The starting design was a nanobody (VHH) directed at a bacterial ubiquitin Mut7-C domain-containing protein.

Target sequence, possibly a single domain of that protein: MKLKVKLVSIFAKYAKEDEDGLTRIEGPATVRGLAEYLGLPIKRVRIVTVNGRQGNLQTALSDGDEVYIFPPAIGGG

Starting nanobody: EVQLLESGGGEVQPGGSLRLSCAASGFTVSDNYMSWYRQAPGKQREWVSTILDSGELVYAESVKGRFTISRDNAKNTLYLQMSSLRAEDTAVYYCAKFDDDDDDDDYTAVFYWGQGTLVTVKP

This is the structural model for those sequences.
């Protein structure tokens, strides 16, 4: 499947995008599967949106989904 | 206790502008990721914008270039400046705070929500 993945702030360095800015993964997949493919530290993947909806690691992904992943807040201790 | 109180909603014409406010208590806005969400009638709640504790601003594609998230640290208040409003922007707008743990092996982020403020863009 092809996803429009936006990795925010310090997570941006984990991006794996093609020439069109899309992330390609094998399906079926969840946010967890995407995060593992990208090499994100899974315990820090807590703030996610999928197609503008609040998601989590168990949220299922479909072809063409737009996914934002935010790192944890630094000041949140 | 964490509290979030949204205000500034109302009726506007297409192309109009509004500024929403979220007065926060029980925590420091600038130490947290702060977000706006909205829920249109008959739809699920959708993410609009986030300001990170660093000050970095992130927007949903549908509002990019029209909405500006900001904060006033002296007033401990989050803002959403909305312009070029369209009928599809009609929704109840919610302020949100995430609570997370930077040292937790099994912690799940907790969302805190305000009660919402209604924005109606007339057809």

All structures and binding changes described here were computational predictions rather than experimental observations. Residues are numbered sequentially along each chain, not by an antibody scheme.

The binder gathered Tyr33, Trp47, Thr50, Leu52 and Val58 around target Phe70, on a largely hydrophobic face of strands that also carried Val8, Ile47 and Tyr68. Binder Tyr33 and Asp53 hydrogen-bonded to the backbone of the target's Pro71 to Gly75 loop, while framework Gln44 bonded to target Arg53. From CDR3, Phe98, Tyr107 and Phe111 lay against target Ile47, Arg46 and Gln54, respectively.

Each candidate was built from, and compared with, the best design so far, called the reference.

## Candidate 1

Asp100Ile + Phe111Tyr left predicted affinity about the same. In CDR3, Ile100 rested against target Arg46, which the aspartate had only grazed, and Tyr111 kept the phenylalanine's contact with target Gln54. Binder Tyr107 also reached target Leu57, but the added packing brought no clear benefit, and the starting design remained the reference.

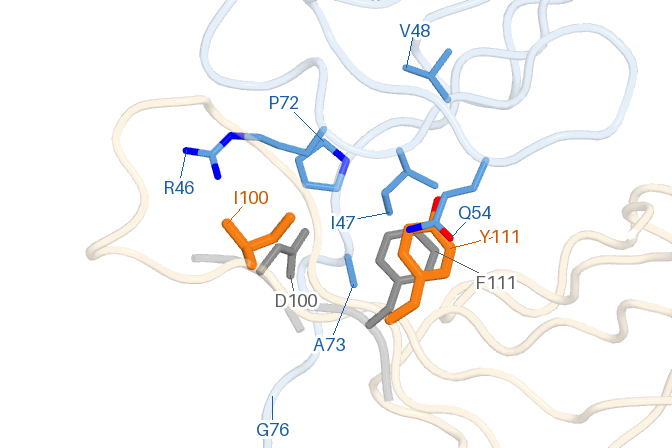
Asp100Ile + Phe111Tyr near target Arg46 and Gln54, with old side chains gray, new ones orange and target residues blue. Each close-up shows one of several predicted models, with close polar atoms joined by dashes; the text counts only contacts that most of the models share.

## Candidate 2

Asp53Phe + Val58Gln + Asp102Gly was predicted to destabilize the complex and was dropped. This binder could not be placed reliably, so its contacts were unknown. In CDR2, losing Asp53's hydrogen bonds or putting polar glutamine against target Val8, Tyr68 and Phe70 could each have been costly. Asp102 in CDR3 had lacked a steady partner.

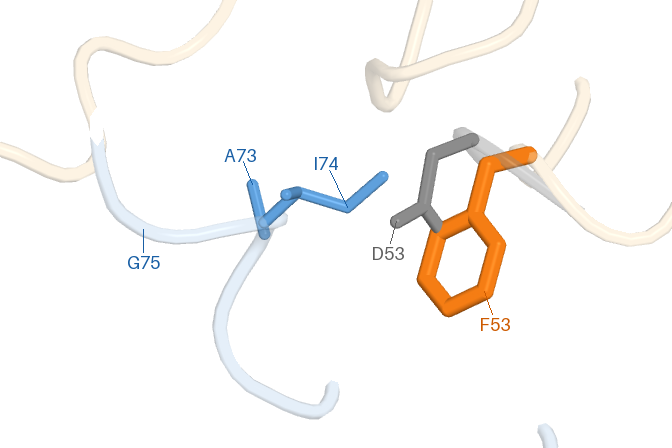
Asp53Phe with target Ala73, Ile74 and Gly75.

## Candidate 3

With Tyr59Lys + Asp100Gly + Asp101Glu, expected affinity hardly moved, and the reference stood. All three binder positions only brushed the target before and after, which may explain their tolerance. Binder Asp53 also stopped packing against target Ile74, at no evident net cost.

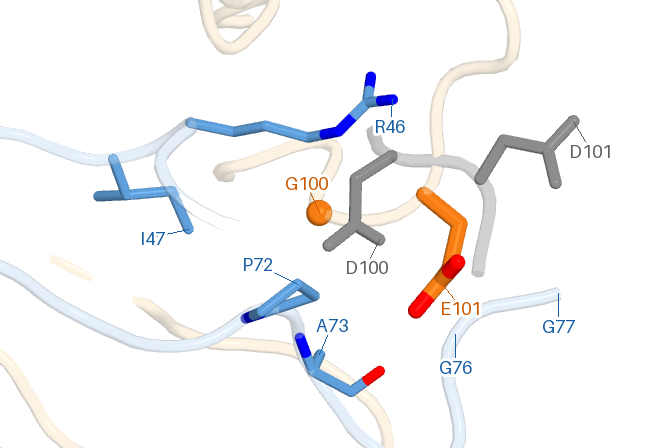
Asp100Gly + Asp101Glu near target Arg46, Pro72, Ala73 and Gly76.

## Candidate 4

Tyr33His + Ser54Ile + Thr108Glu was expected to enhance affinity and became the reference. In CDR1, His33 kept the hydrogen bond to the backbone of target Pro71 and the contact with Ala73, but gave up tyrosine's bond to Pro72 and its packing on Ile47, Phe70 and both prolines. Binder Ile54 now skimmed target Ser9 and Ile74, and Glu108 approached the target's positive Arg46. A smaller residue at 33 may have fitted more comfortably, although this candidate could not separate the three replacements.

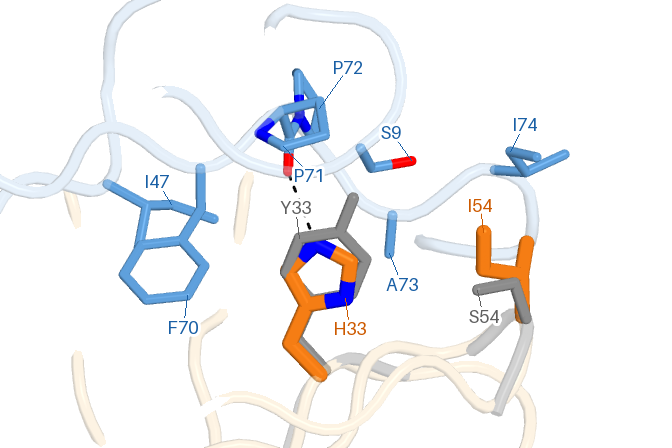
Tyr33His + Ser54Ile with target Ser9, Ile47 and Phe70 through Ile74.

## Candidate 5

The modelled interface held level with Tyr59Phe + Asp104Asn + Glu108Ala, which was not kept. Binder position 104 lost a backbone hydrogen bond with target Arg46, positions 59 and 108 stayed marginal, and binder Asp31 gained contact with target Gly75. Neither of the two removed charges appeared essential.

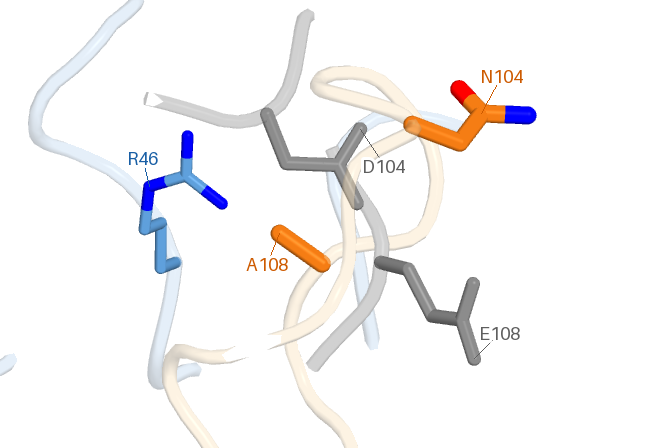
Asp104Asn + Glu108Ala beside target Arg46.

## Candidate 6

Thr50Val + Asp99Ser + Asp101Leu gave a poorer predicted binder and was discarded. Binder Val50 met target Phe70 as threonine had, and position 99 still had no steady contact. Leu101 exchanged a backbone hydrogen bond with target Arg46 for packing on Ala73 and Gly75. That exchange, a change in CDR3 shape or the missing threonine hydroxyl could have been responsible.

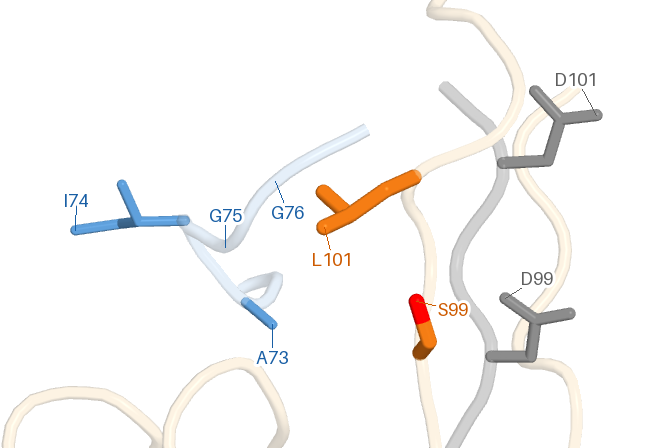
Asp99Ser + Asp101Leu near target Ala73 through Gly76, with the old binder overlaid on the new pose.

## Candidate 7

Asp53Tyr + Tyr59Trp + Asp101Glu was expected to reduce affinity, so the reference stayed. Binder Tyr53 made only glancing contacts, forfeiting aspartate's hydrogen bonds to the backbone of target Ile74 and Gly75. Trp59 gained a backbone hydrogen bond with target Tyr68, Glu101 kept the one with Arg46, and binder His33 added packing on Pro72. Both candidates with an aromatic residue at 53 had now lost ground, suggesting that the target loop preferred a small hydrogen-bond acceptor, though neither isolated the effect.

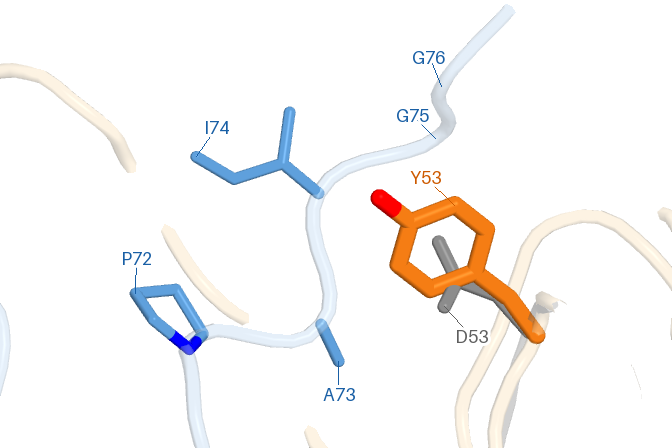
Asp53Tyr beside target Pro72 through Gly76.

## Candidate 8

His33Tyr + Asp105Glu + Phe111Tyr made no clear difference to predicted binding and was not adopted. Binder Tyr33 recovered its broad contacts, Glu105 formed a salt bridge with target Lys43, and Tyr111 stayed on target Gln54. Either the extra contacts were worth little, or gains and losses cancelled.

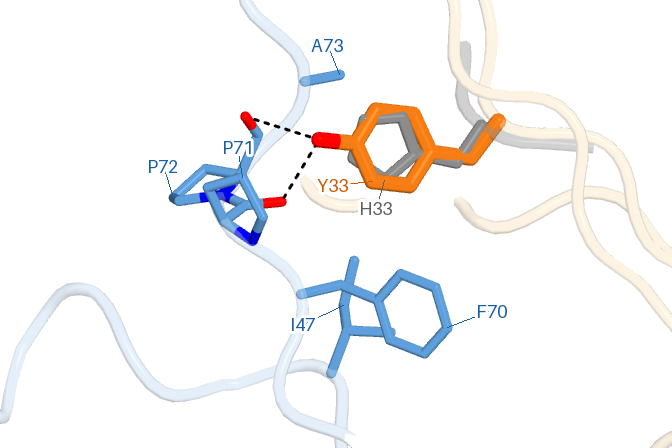
His33Tyr with target Ile47 and Phe70 through Ala73.

## Candidate 9

Asp102Trp alone was predicted to leave the complex about as stable as before. The large CDR3 ring lay against target Arg46, which aspartate had scarcely reached. Covering a flexible loop side chain perhaps offered little, and the reference kept its aspartate.

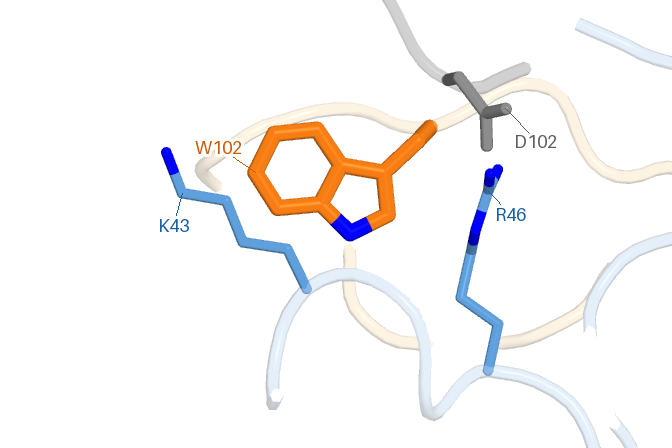
Asp102Trp near target Lys43 and Arg46, with the old binder overlaid on the new pose.

## Candidate 10

Asp31His was neutral for expected affinity and was not retained. In CDR1, histidine turned a faint contact into packing and a hydrogen bond with the backbone of target Gly76. Binder Asp102 and Asp106 also gained hydrogen bonds with target Arg46 and Gln58, respectively. Glycine-rich tails tend to be mobile, so holding this one may have cost as much as it returned.

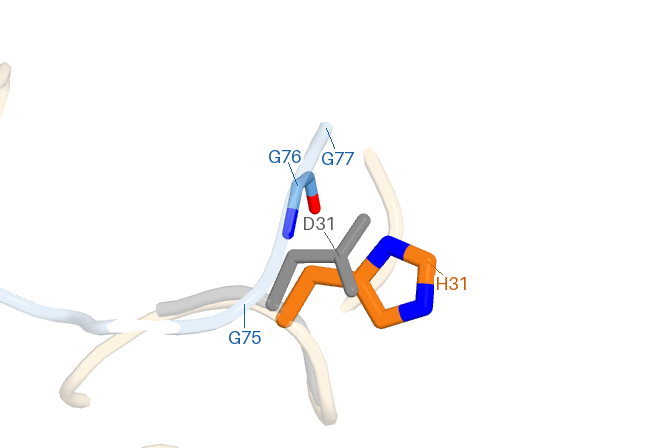
Asp31His beside target Gly75, Gly76 and Gly77.

## Candidate 11

Phe111Tyr by itself was predicted to stabilize the complex and was carried forward. Both rings packed against target Gln54, so the contacts did not explain the gain, although a hydroxyl plausibly suited that polar neighbour. The same replacement had brought no net gain in candidates 1 and 8, where other sequence differences may have masked it.

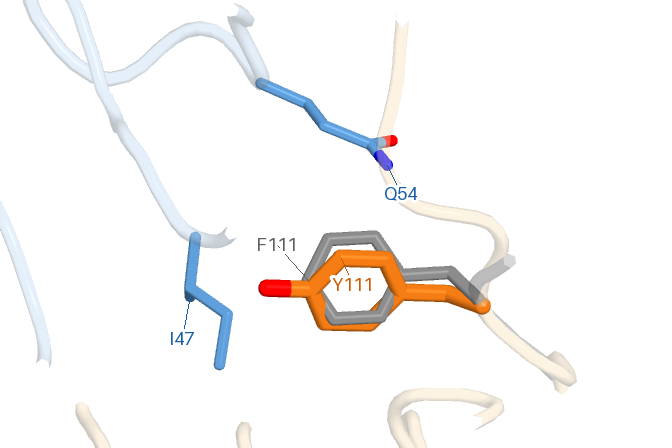
Phe111Tyr with target Ile47 and Gln54.

## Candidate 12

Val29Ile + Leu57Ile + Val110Arg yielded a better predicted binder, and all three replacements entered the reference. These binder positions, one in each CDR, had no steady target contact before or after. Any effect was presumably indirect, perhaps through loop shape or the charge of the very acidic CDR3.

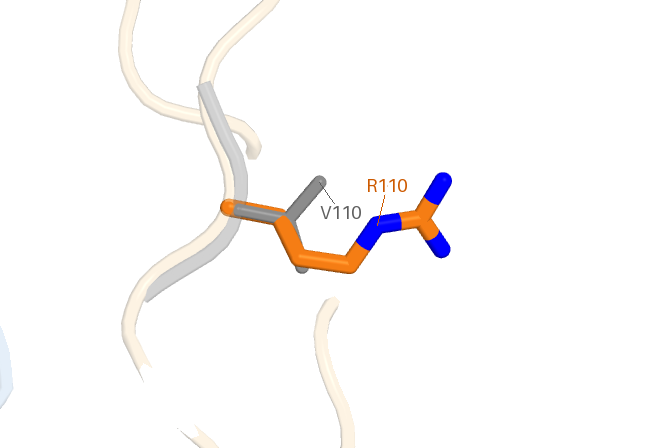
Val110Arg, with no target residue near enough to be drawn.

## Candidate 13

With Ile29Leu + His33Tyr + Phe98Leu, the modelled interface deteriorated, and the reference was unchanged. Binder Leu29 remained out of contact, Tyr33 added contacts with target Ile47 and Pro72, and Leu98 held Ile47 but lost phenylalanine's contact with Arg46. New CDR3 contacts with target Arg46, Asn56 and Pro72 did not compensate, and no single replacement could be blamed from this comparison.

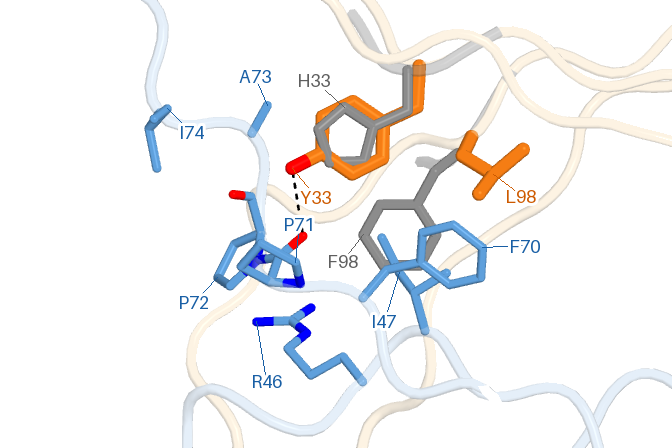
His33Tyr + Phe98Leu with target Arg46, Ile47 and Phe70 through Ile74.

## Candidate 14

Val58Met + Glu108Thr + Ala109Tyr was expected to be a far weaker binder and was rejected. Binder Met58 kept target Val8 and Phe70 but lost Tyr68. Tyr109 packed against target Arg46 and Asn56 in place of alanine's backbone hydrogen bond with Gln54, while position 108 stayed peripheral and Tyr107 gained target Leu57. Methionine may have fitted the strands less well than compact valine, or the bulky tyrosine may have displaced CDR3.

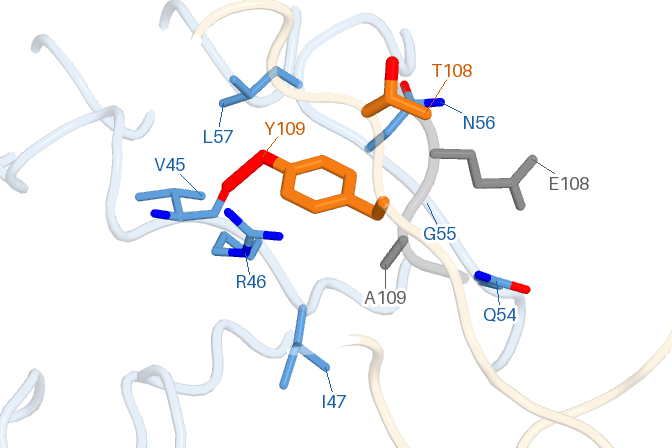
Glu108Thr + Ala109Tyr near target Arg46, Gln54, Asn56 and Leu57.

## Candidate 15

His33Tyr alone was predicted to destabilize the complex greatly, so histidine stayed. Tyrosine again spread across target Ile47 and Phe70 through Ala73, bonding to the backbone of both prolines, but binder Ala109 lost its backbone hydrogen bond with target Gln54. Here the cost belonged to a single replacement, despite its richer contacts. The large ring may have strained the fit, and a similar cost could have offset Phe111Tyr in candidate 8.

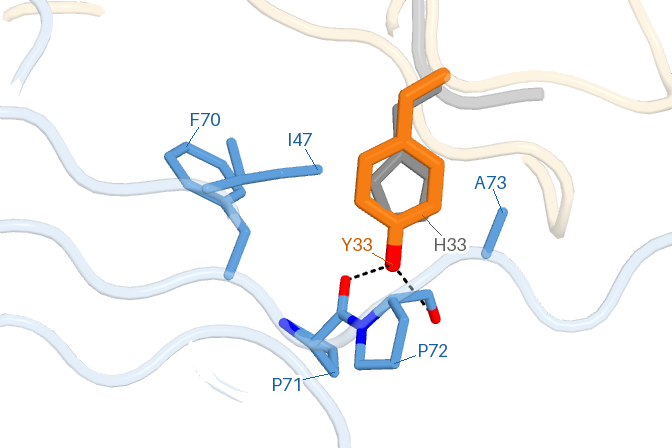
His33Tyr among target Ile47, Phe70, Pro71, Pro72 and Ala73.

## Candidate 16

His33Leu + Phe98Leu improved the modelled interface and became the reference. Binder Leu33 gave up the hydrogen bond to target Pro71 and packed against Phe70 and Ala73, nonpolar partners well suited to leucine. Leu98 kept target Ile47 and released Arg46. Binder Ala109 again lost its bond with target Gln54, so that loss alone was unlikely to explain candidate 15. Neither leucine was tested singly, so the credit belonged to the pair.

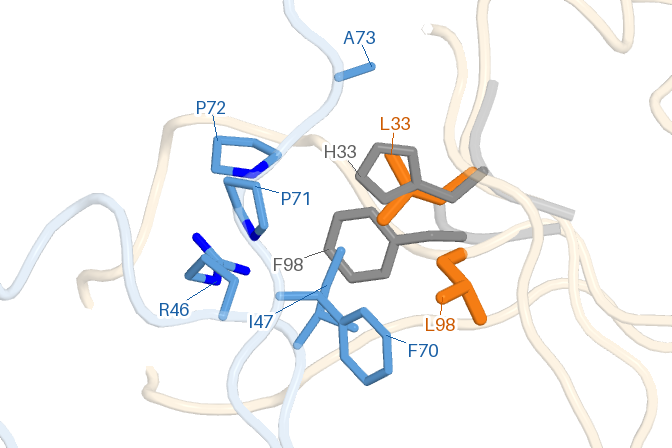
His33Leu + Phe98Leu with target Arg46, Ile47, Phe70 and Ala73.

## What the predictions favored

Candidate 16 was the best design overall and a far better predicted binder than the start. It carried Val29Ile + Tyr33Leu + Ser54Ile + Leu57Ile + Phe98Leu + Thr108Glu + Val110Arg + Phe111Tyr, and its interface was modelled with confidence.

Final nanobody: EVQLLESGGGEVQPGGSLRLSCAASGFTISDNLMSWYRQAPGKQREWVSTILDIGEIVYAESVKGRFTISRDNAKNTLYLQMSSLRAEDTAVYYCAKLDDDDDDDDYEARYYWGQGTLVTVKP

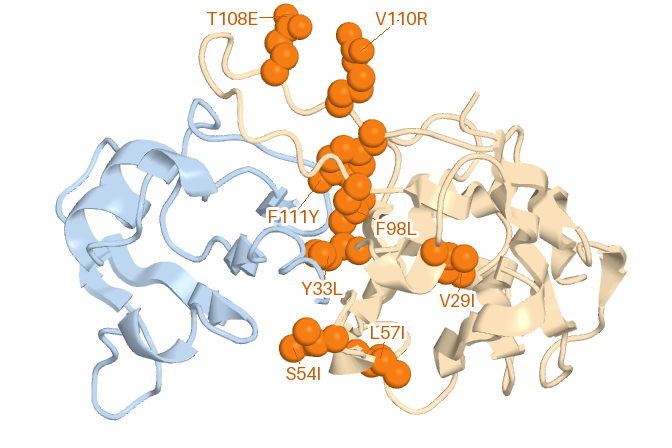
The final complex, with the target pale blue, the binder pale orange and side chains that differ from the start as orange spheres.

The predictions favored a mostly nonpolar core around target Phe70, supplied by binder Leu33, Trp47, Thr50, Leu52 and Val58, with Leu98 on target Ile47. Polar groups bordered it: binder Gln44 at target Arg53, a small acceptor at binder 53 for the backbone of target Ile74, and tyrosine rather than phenylalanine at binder 111 against target Gln54. Position 33 fared best with a medium-sized side chain, either histidine or, alongside Leu98, leucine.

The clearest thing to avoid was tyrosine at binder 33. Aromatic residues at 53, glutamine or methionine at 58, and tyrosine at 109 were also suspect, though tested only in combinations. Extra contacts with target Lys43, Arg46 or the glycine tail brought no clear predicted gain. This target appeared to reward well-fitting side chains over its hydrophobic strands more than added contacts around the rim.